Q: The target is a bacterial transposase, possibly just one domain of it, and the binder is a 71-residue minibinder.

Target sequence: MIVNKDLLFKNTLHSLKEKVTEQTMFTAFLKIYPEEWKQLKTNFSKFNRSKQFGRTIPLPKPEVFLKKEIRVWLKSQK

Starting design: SVARVEARLFDEENGNHLFKVLVIDEQGRERPFMALLAKNGQLVLMDTRGDTVEDPEVVRAVRAAAERALQ

Modelled complex:
């Protein structure tokens, strides 16, 4: 759940002075967009604590989610 | 295809709204999602595996349900 994902990832990519990988993008995103990262973690926690139509349906960890989003986005840029 | 969508608001912060979503197909099969309706009008839809859902039919139906839930 990332609002303006394309813009944020493009800015993160352009900030890199190192090899572009899922991990270097992830580390840079957390550094450049700490408030967006905090909000993402909060949203996942709130969703995981809420009952979803009479049952709990856990999301993956927010770190796993963000790395996957970066991986998919990097593939779409090639 | 989508027969019905139920959306329930569970959080609101800074004009962003988070919804629990259940999409029901014509066979009655239920699929859960999380939706964020952003202040800027963007709808972000995610399944429980963490995959972003971009199918226009599903997104449109979920947006309509989310907007109804805000009334």
């Amino acid at each position: 759940m990332i609002v303006n994902k394309d813009l944020l990832f493009k800015n993160t990519l352009h900030s890199l002075k190192e090899k572009v990988t899922e991990q270097t993008m992830f580390t840079a995103f957390l550094k450049i967009y700490p408030e967006e990262w905090k909000q993402l973690k909060t949203n996942f926690s709130k969703f995981n604590r809420s009952k979803q139509f009479g049952r709990t349906i856990p999301l993956p960890k927010p770190e796993v989610f963000l790395k996957k989003e970066i991986r998919v986005w990097l593939k779409s840029q090639k | 295809s989508v027969a019905r969508v139920e959306a329930r608001l569970f959080d609101e912060e800074n004009g962003n709204h988070l919804f629990k979503v259940l999409v029901i197909d014509e066979q009655g099969r239920e699929r859960p999602f999380m939706a964020l309706l952003a202040k800027n009008g963007q709808l972000v839809l995610m399944d429980t595996r963490g995959d972003t859902v971009e199918d226009p039919e599903v997104v449109r139906a979920v947006r309509a349900a989310a907007e109804r839930a805000l009334q």

How does the binder sit?

A: All structures and outcomes here are computed, and no measurement confirms them. The binder presents four strands to the target. Its Met34 and Met46 lie against target Met1, Phe44 and Leu59, while its Leu36, Ala38 and Val44 cover target Met1 and Val3. Binder Gln42 hydrogen-bonds to the backbone of target Asn4. The first two strands meet target Lys46, Phe47 and Phe53.

Q: What does the binder replacement V44W do?

A: It is strongly disfavored by the calculation. Val44 rests on target Met1, and the tryptophan candidate has no reliable placement. The large ring probably cannot fit.

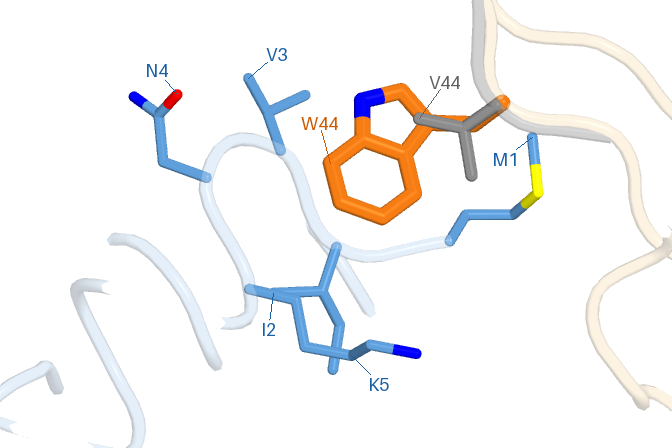
V44W laid onto the parent's pose, with the old side chain gray, the new one orange and target Met1 through Lys5 blue. In every panel, a dashed line is a polar contact in that particular model; the description keeps to bonds found in a majority of the models.

Q: And L36D, on the third strand?

A: This is predicted to destabilize the complex greatly. Leu36 touches target Met1 and Val3, whereas aspartate yields no dependable pose. Burying a charge against those nonpolar side chains is likely costly.

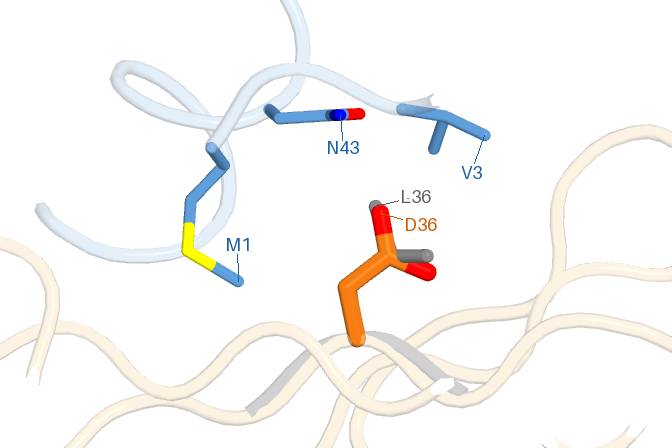
L36D laid onto the parent's pose, with target Met1, Val3 and Asn43.

Q: How about V21Y, on the second strand?

A: It performs about the same in silico, so the parent sequence stays. Either side chain only grazes target Phe53, and contacts shift elsewhere without net benefit.

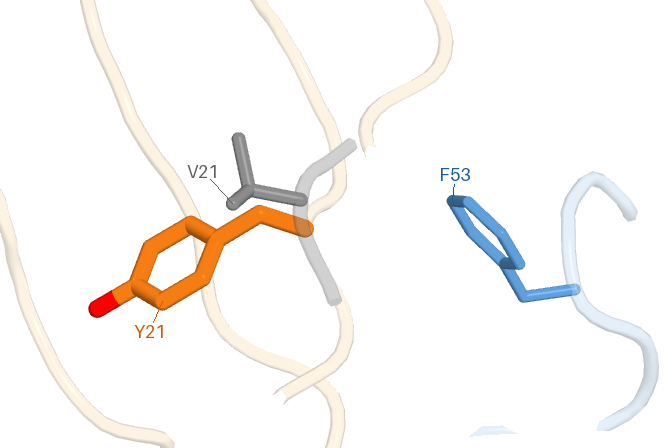
V21Y beside target Phe53.

Q: What happens with Q42L, on the fourth strand?

A: The candidate underperforms badly in silico and cannot be placed with confidence. Leucine's side chain cannot make glutamine's hydrogen bond to the target Asn4 backbone, which may be the reason.

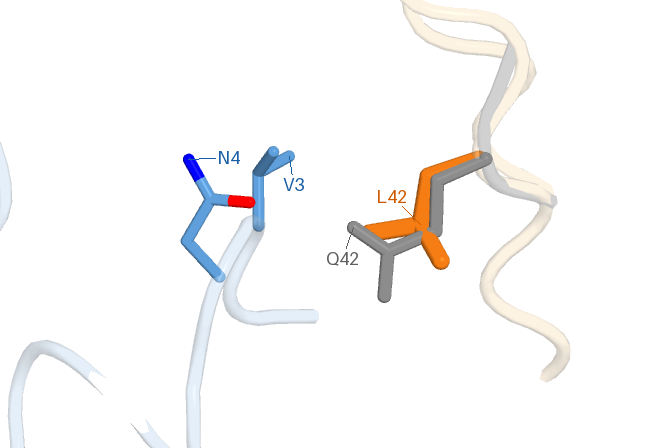
Q42L laid onto the parent's pose, with target Val3 and Asn4.

Q: And M34I together with Q42L?

A: The calculation strongly disfavors the pair and leaves its pose uncertain. Binder Met34 contacts target Met1, Phe44, Phe47 and Leu59 in the parent. Since Q42L alone is already very damaging, isoleucine's own effect is unknown.

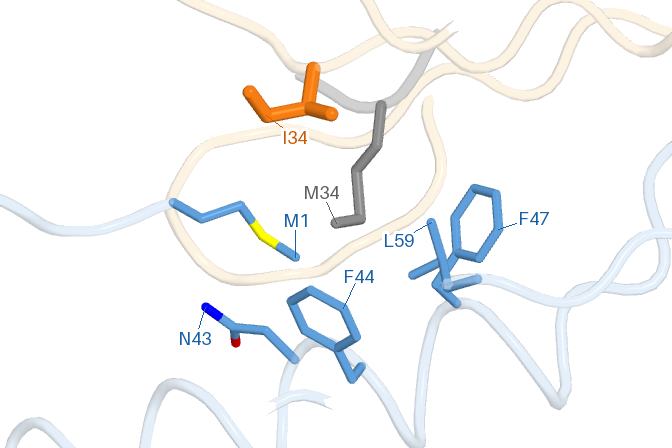
M34I among target Met1, Asn43, Phe44, Phe47 and Leu59.

Q: What about A38L, on the third strand?

A: It is predicted to destabilize the complex. Alanine sits against target Val3, and leucine gives no trustworthy pose, suggesting that there is little spare room.

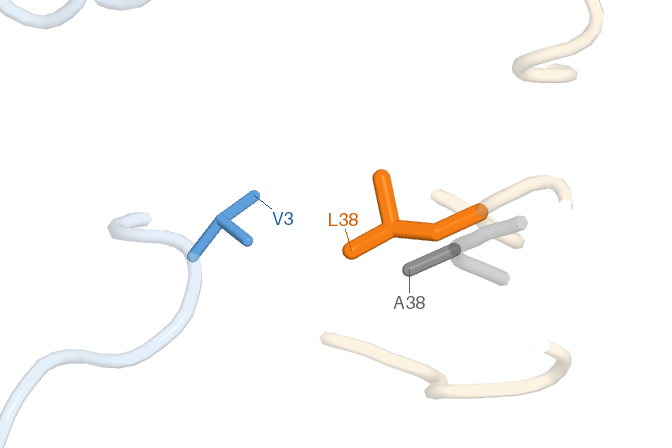
A38L beside target Val3.

Q: How does F10H, on the first strand, fare?

A: The prediction is essentially unchanged, and the replacement is not kept. Phenylalanine touches target Lys46 and Phe47. Histidine loses Phe47 but stays against Lys46 and hydrogen-bonds to its backbone, apparently an even trade.

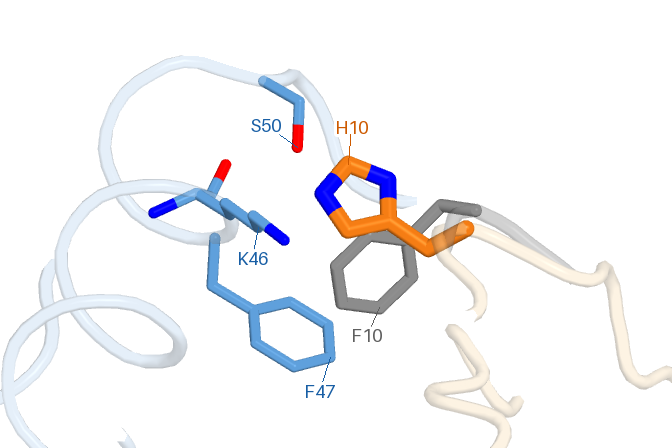
F10H with target Lys46, Phe47 and Ser50.

Q: And A35V with G50N?

A: The calculation is indifferent, so the parent sequence remains the starting design. Binder position 35 only brushes target Met1 either way. Loop position 50 exchanges faint contacts with target Pro60, Phe65 and Glu69 for one with Lys68. Binder Met46 and Thr48 gain packing without evident reward.

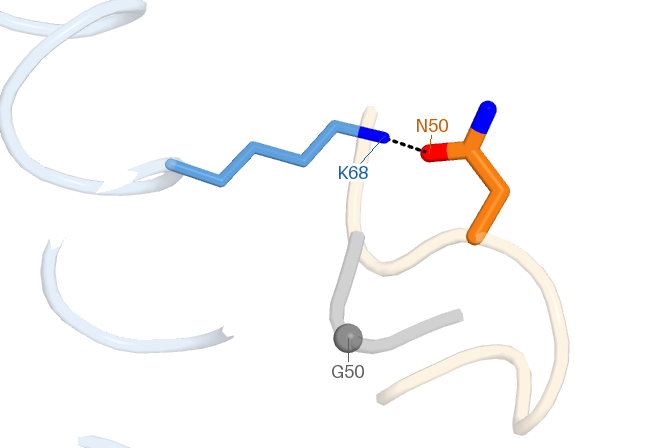
G50N near target Lys68, with the old binder laid onto the new pose.

Q: What do L9Q and R49K do together?

A: They are predicted to stabilize the complex, and both enter the parent sequence. On the first strand, Leu9 has no persistent target contact, but glutamine lies against target Lys46 and hydrogen-bonds to its backbone. Loop position 49 hardly reaches target Pro60 with either residue. Binder Asn14, Leu18 and Gln42 gain contacts, while Arg8 and Phe10 lose theirs. The new hydrogen bond is a plausible contributor, but neither replacement is tested alone.

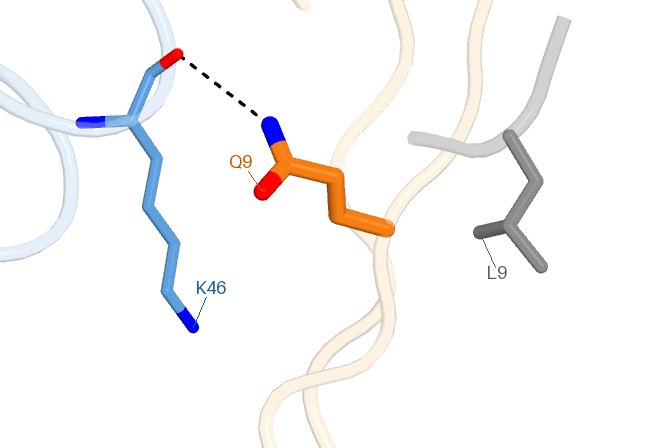
L9Q near target Lys46, with the old binder laid onto the new pose.

Q: What does V44W do in this parent sequence?

A: Again it underperforms by a wide margin in silico. Valine's contact with target Met1 gives way to an unresolved pose, consistent with the same crowding.

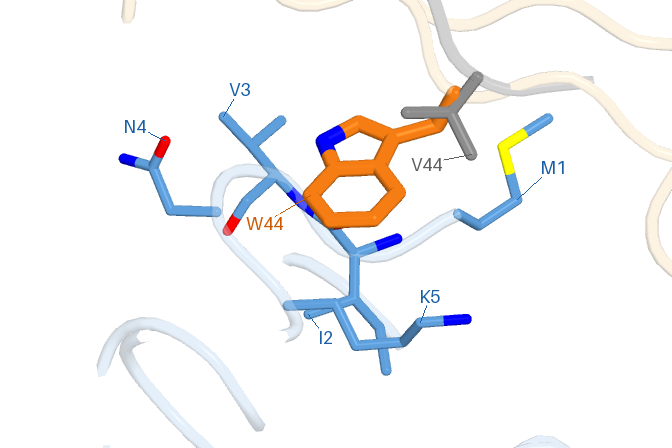
V44W laid onto the parent's pose, with target Met1 through Lys5.

Q: And E6K combined with A38L?

A: This candidate is heavily disfavored by the calculation and has no reliable pose. In the parent, binder Glu6 touches target Phe53, and binder Ala38 touches target Val3. A38L is unfavorable alone in the earlier parent; the charge reversal may add harm, but its share is not isolated.

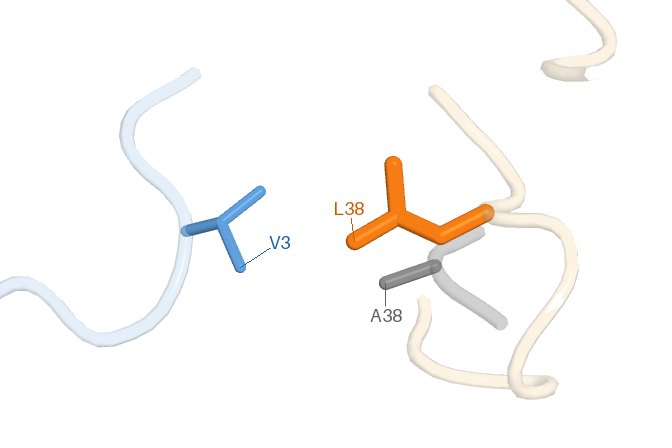
A38L next to target Val3.

Q: What about M34F, on the third strand?

A: It outperforms the parent sequence in silico and is carried forward. Like methionine in this parent, phenylalanine contacts target Phe47 and Leu59, and binder Lys20 gains a hydrogen bond to the target Phe53 backbone. A rigid aromatic ring may fill this hydrophobic patch better than a flexible chain.

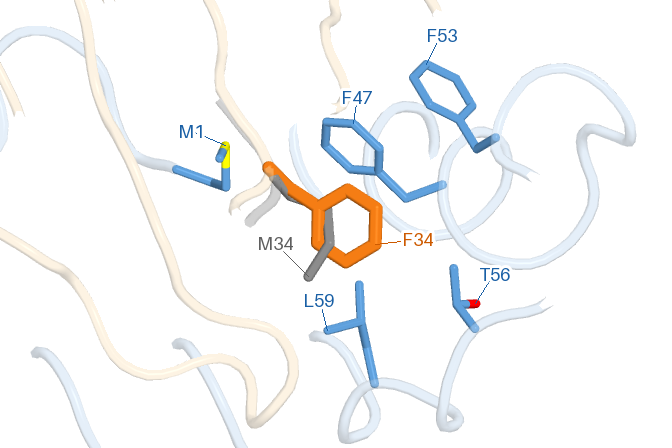
M34F among target Met1, Phe47, Phe53, Thr56 and Leu59.

Q: How does L18V, on the second strand, compare?

A: A large destabilization is predicted. Leucine spans target Asn43, Lys46 and Phe47, while valine reaches only Phe47. Both are hydrophobic, so length seems to matter here.

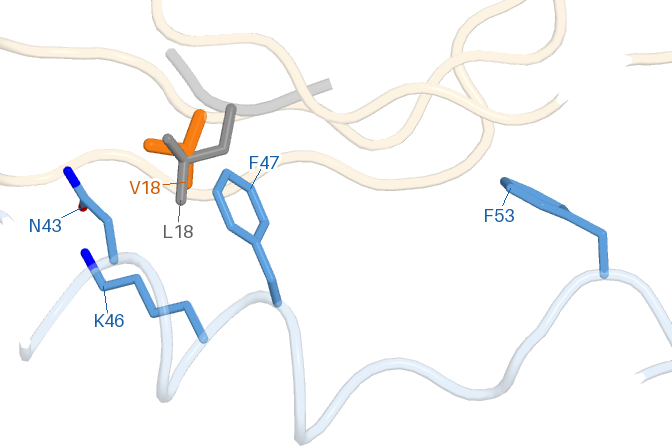
L18V with target Asn43, Lys46, Phe47 and Phe53.

Q: And K20N, on the same strand?

A: The calculation favors it, and it joins the parent sequence. Lysine lies against target Phe53 and bonds to its backbone; asparagine instead hydrogen-bonds to target Ser50. On the first strand, binder Glu6 takes over from Ala7 and Gln9 against target Phe53, while binder Gln9 and Asp11 pick up interactions with target Lys46. A shorter polar side chain may let this target loop settle more comfortably.

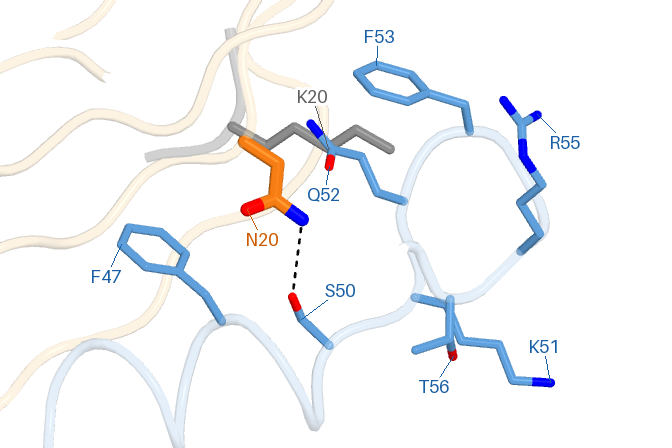
K20N with target Phe47, Ser50 through Phe53, Arg55 and Thr56.

Q: What does Q42E do?

A: It is predicted to stabilize the complex and is kept. Glutamine and glutamate both touch target Val3 and hydrogen-bond to the Asn4 backbone, so the contacts do not explain the gain. Perhaps the charged group is a stronger acceptor, which would also fit leucine's poor showing.

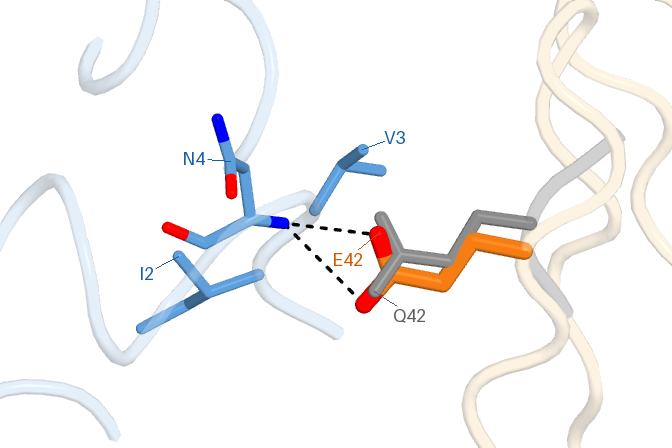
Q42E with target Ile2, Val3 and Asn4.

Q: And A38G?

A: It underperforms in silico, so alanine stays. Glycine loses the contact with target Val3, although binder Leu36 gains one with target Asn43. With leucine also disfavored, a methyl group appears to suit the space, and glycine may loosen the strand too.

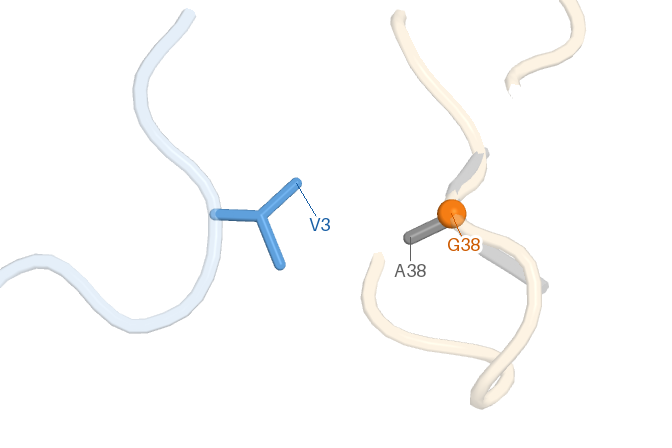
A38G beside target Val3.

Q: Which design is best overall?

A: It is the one carrying L9Q, K20N, M34F, Q42E and R49K. It far outperforms the starting design in silico, and its interface is predicted with confidence.

Final design: SVARVEARQFDEENGNHLFNVLVIDEQGRERPFFALLAKNGELVLMDTKGDTVEDPEVVRAVRAAAERALQ

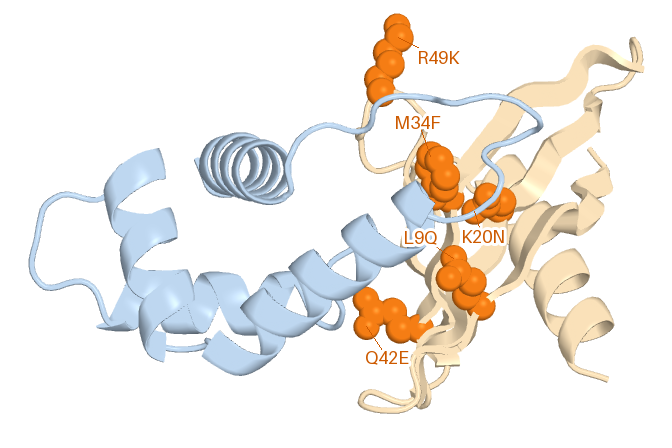
The final complex, with the target pale blue, the binder pale orange and side chains that differ from the start as orange spheres.

Q: What does this target want from a binder?

A: The predictions favor a hydrophobic center with closely matched sizes. Binder Phe34 meets target Phe47, Phe53 and Leu59; binder Leu36, Val44 and Met46 gather around target Met1; and binder Ala38 fits against target Val3. Binder position 18 appears to need leucine's reach across target Asn43, Lys46 and Phe47.

Around that center they favor hydrogen bonding, from binder Glu42 to the target Asn4 backbone and from binder Asn20 to target Ser50 and the Lys51 backbone. Binder Gln9 bonds to the target Lys46 backbone, though its benefit is seen only alongside R49K.

They disfavor bulk at binder positions 38 and 44, trimming at 18 and 38, a negative charge at 36 and a nonpolar side chain at 42. The replacements tried at 10, 21, 35 and 50 make little predicted difference.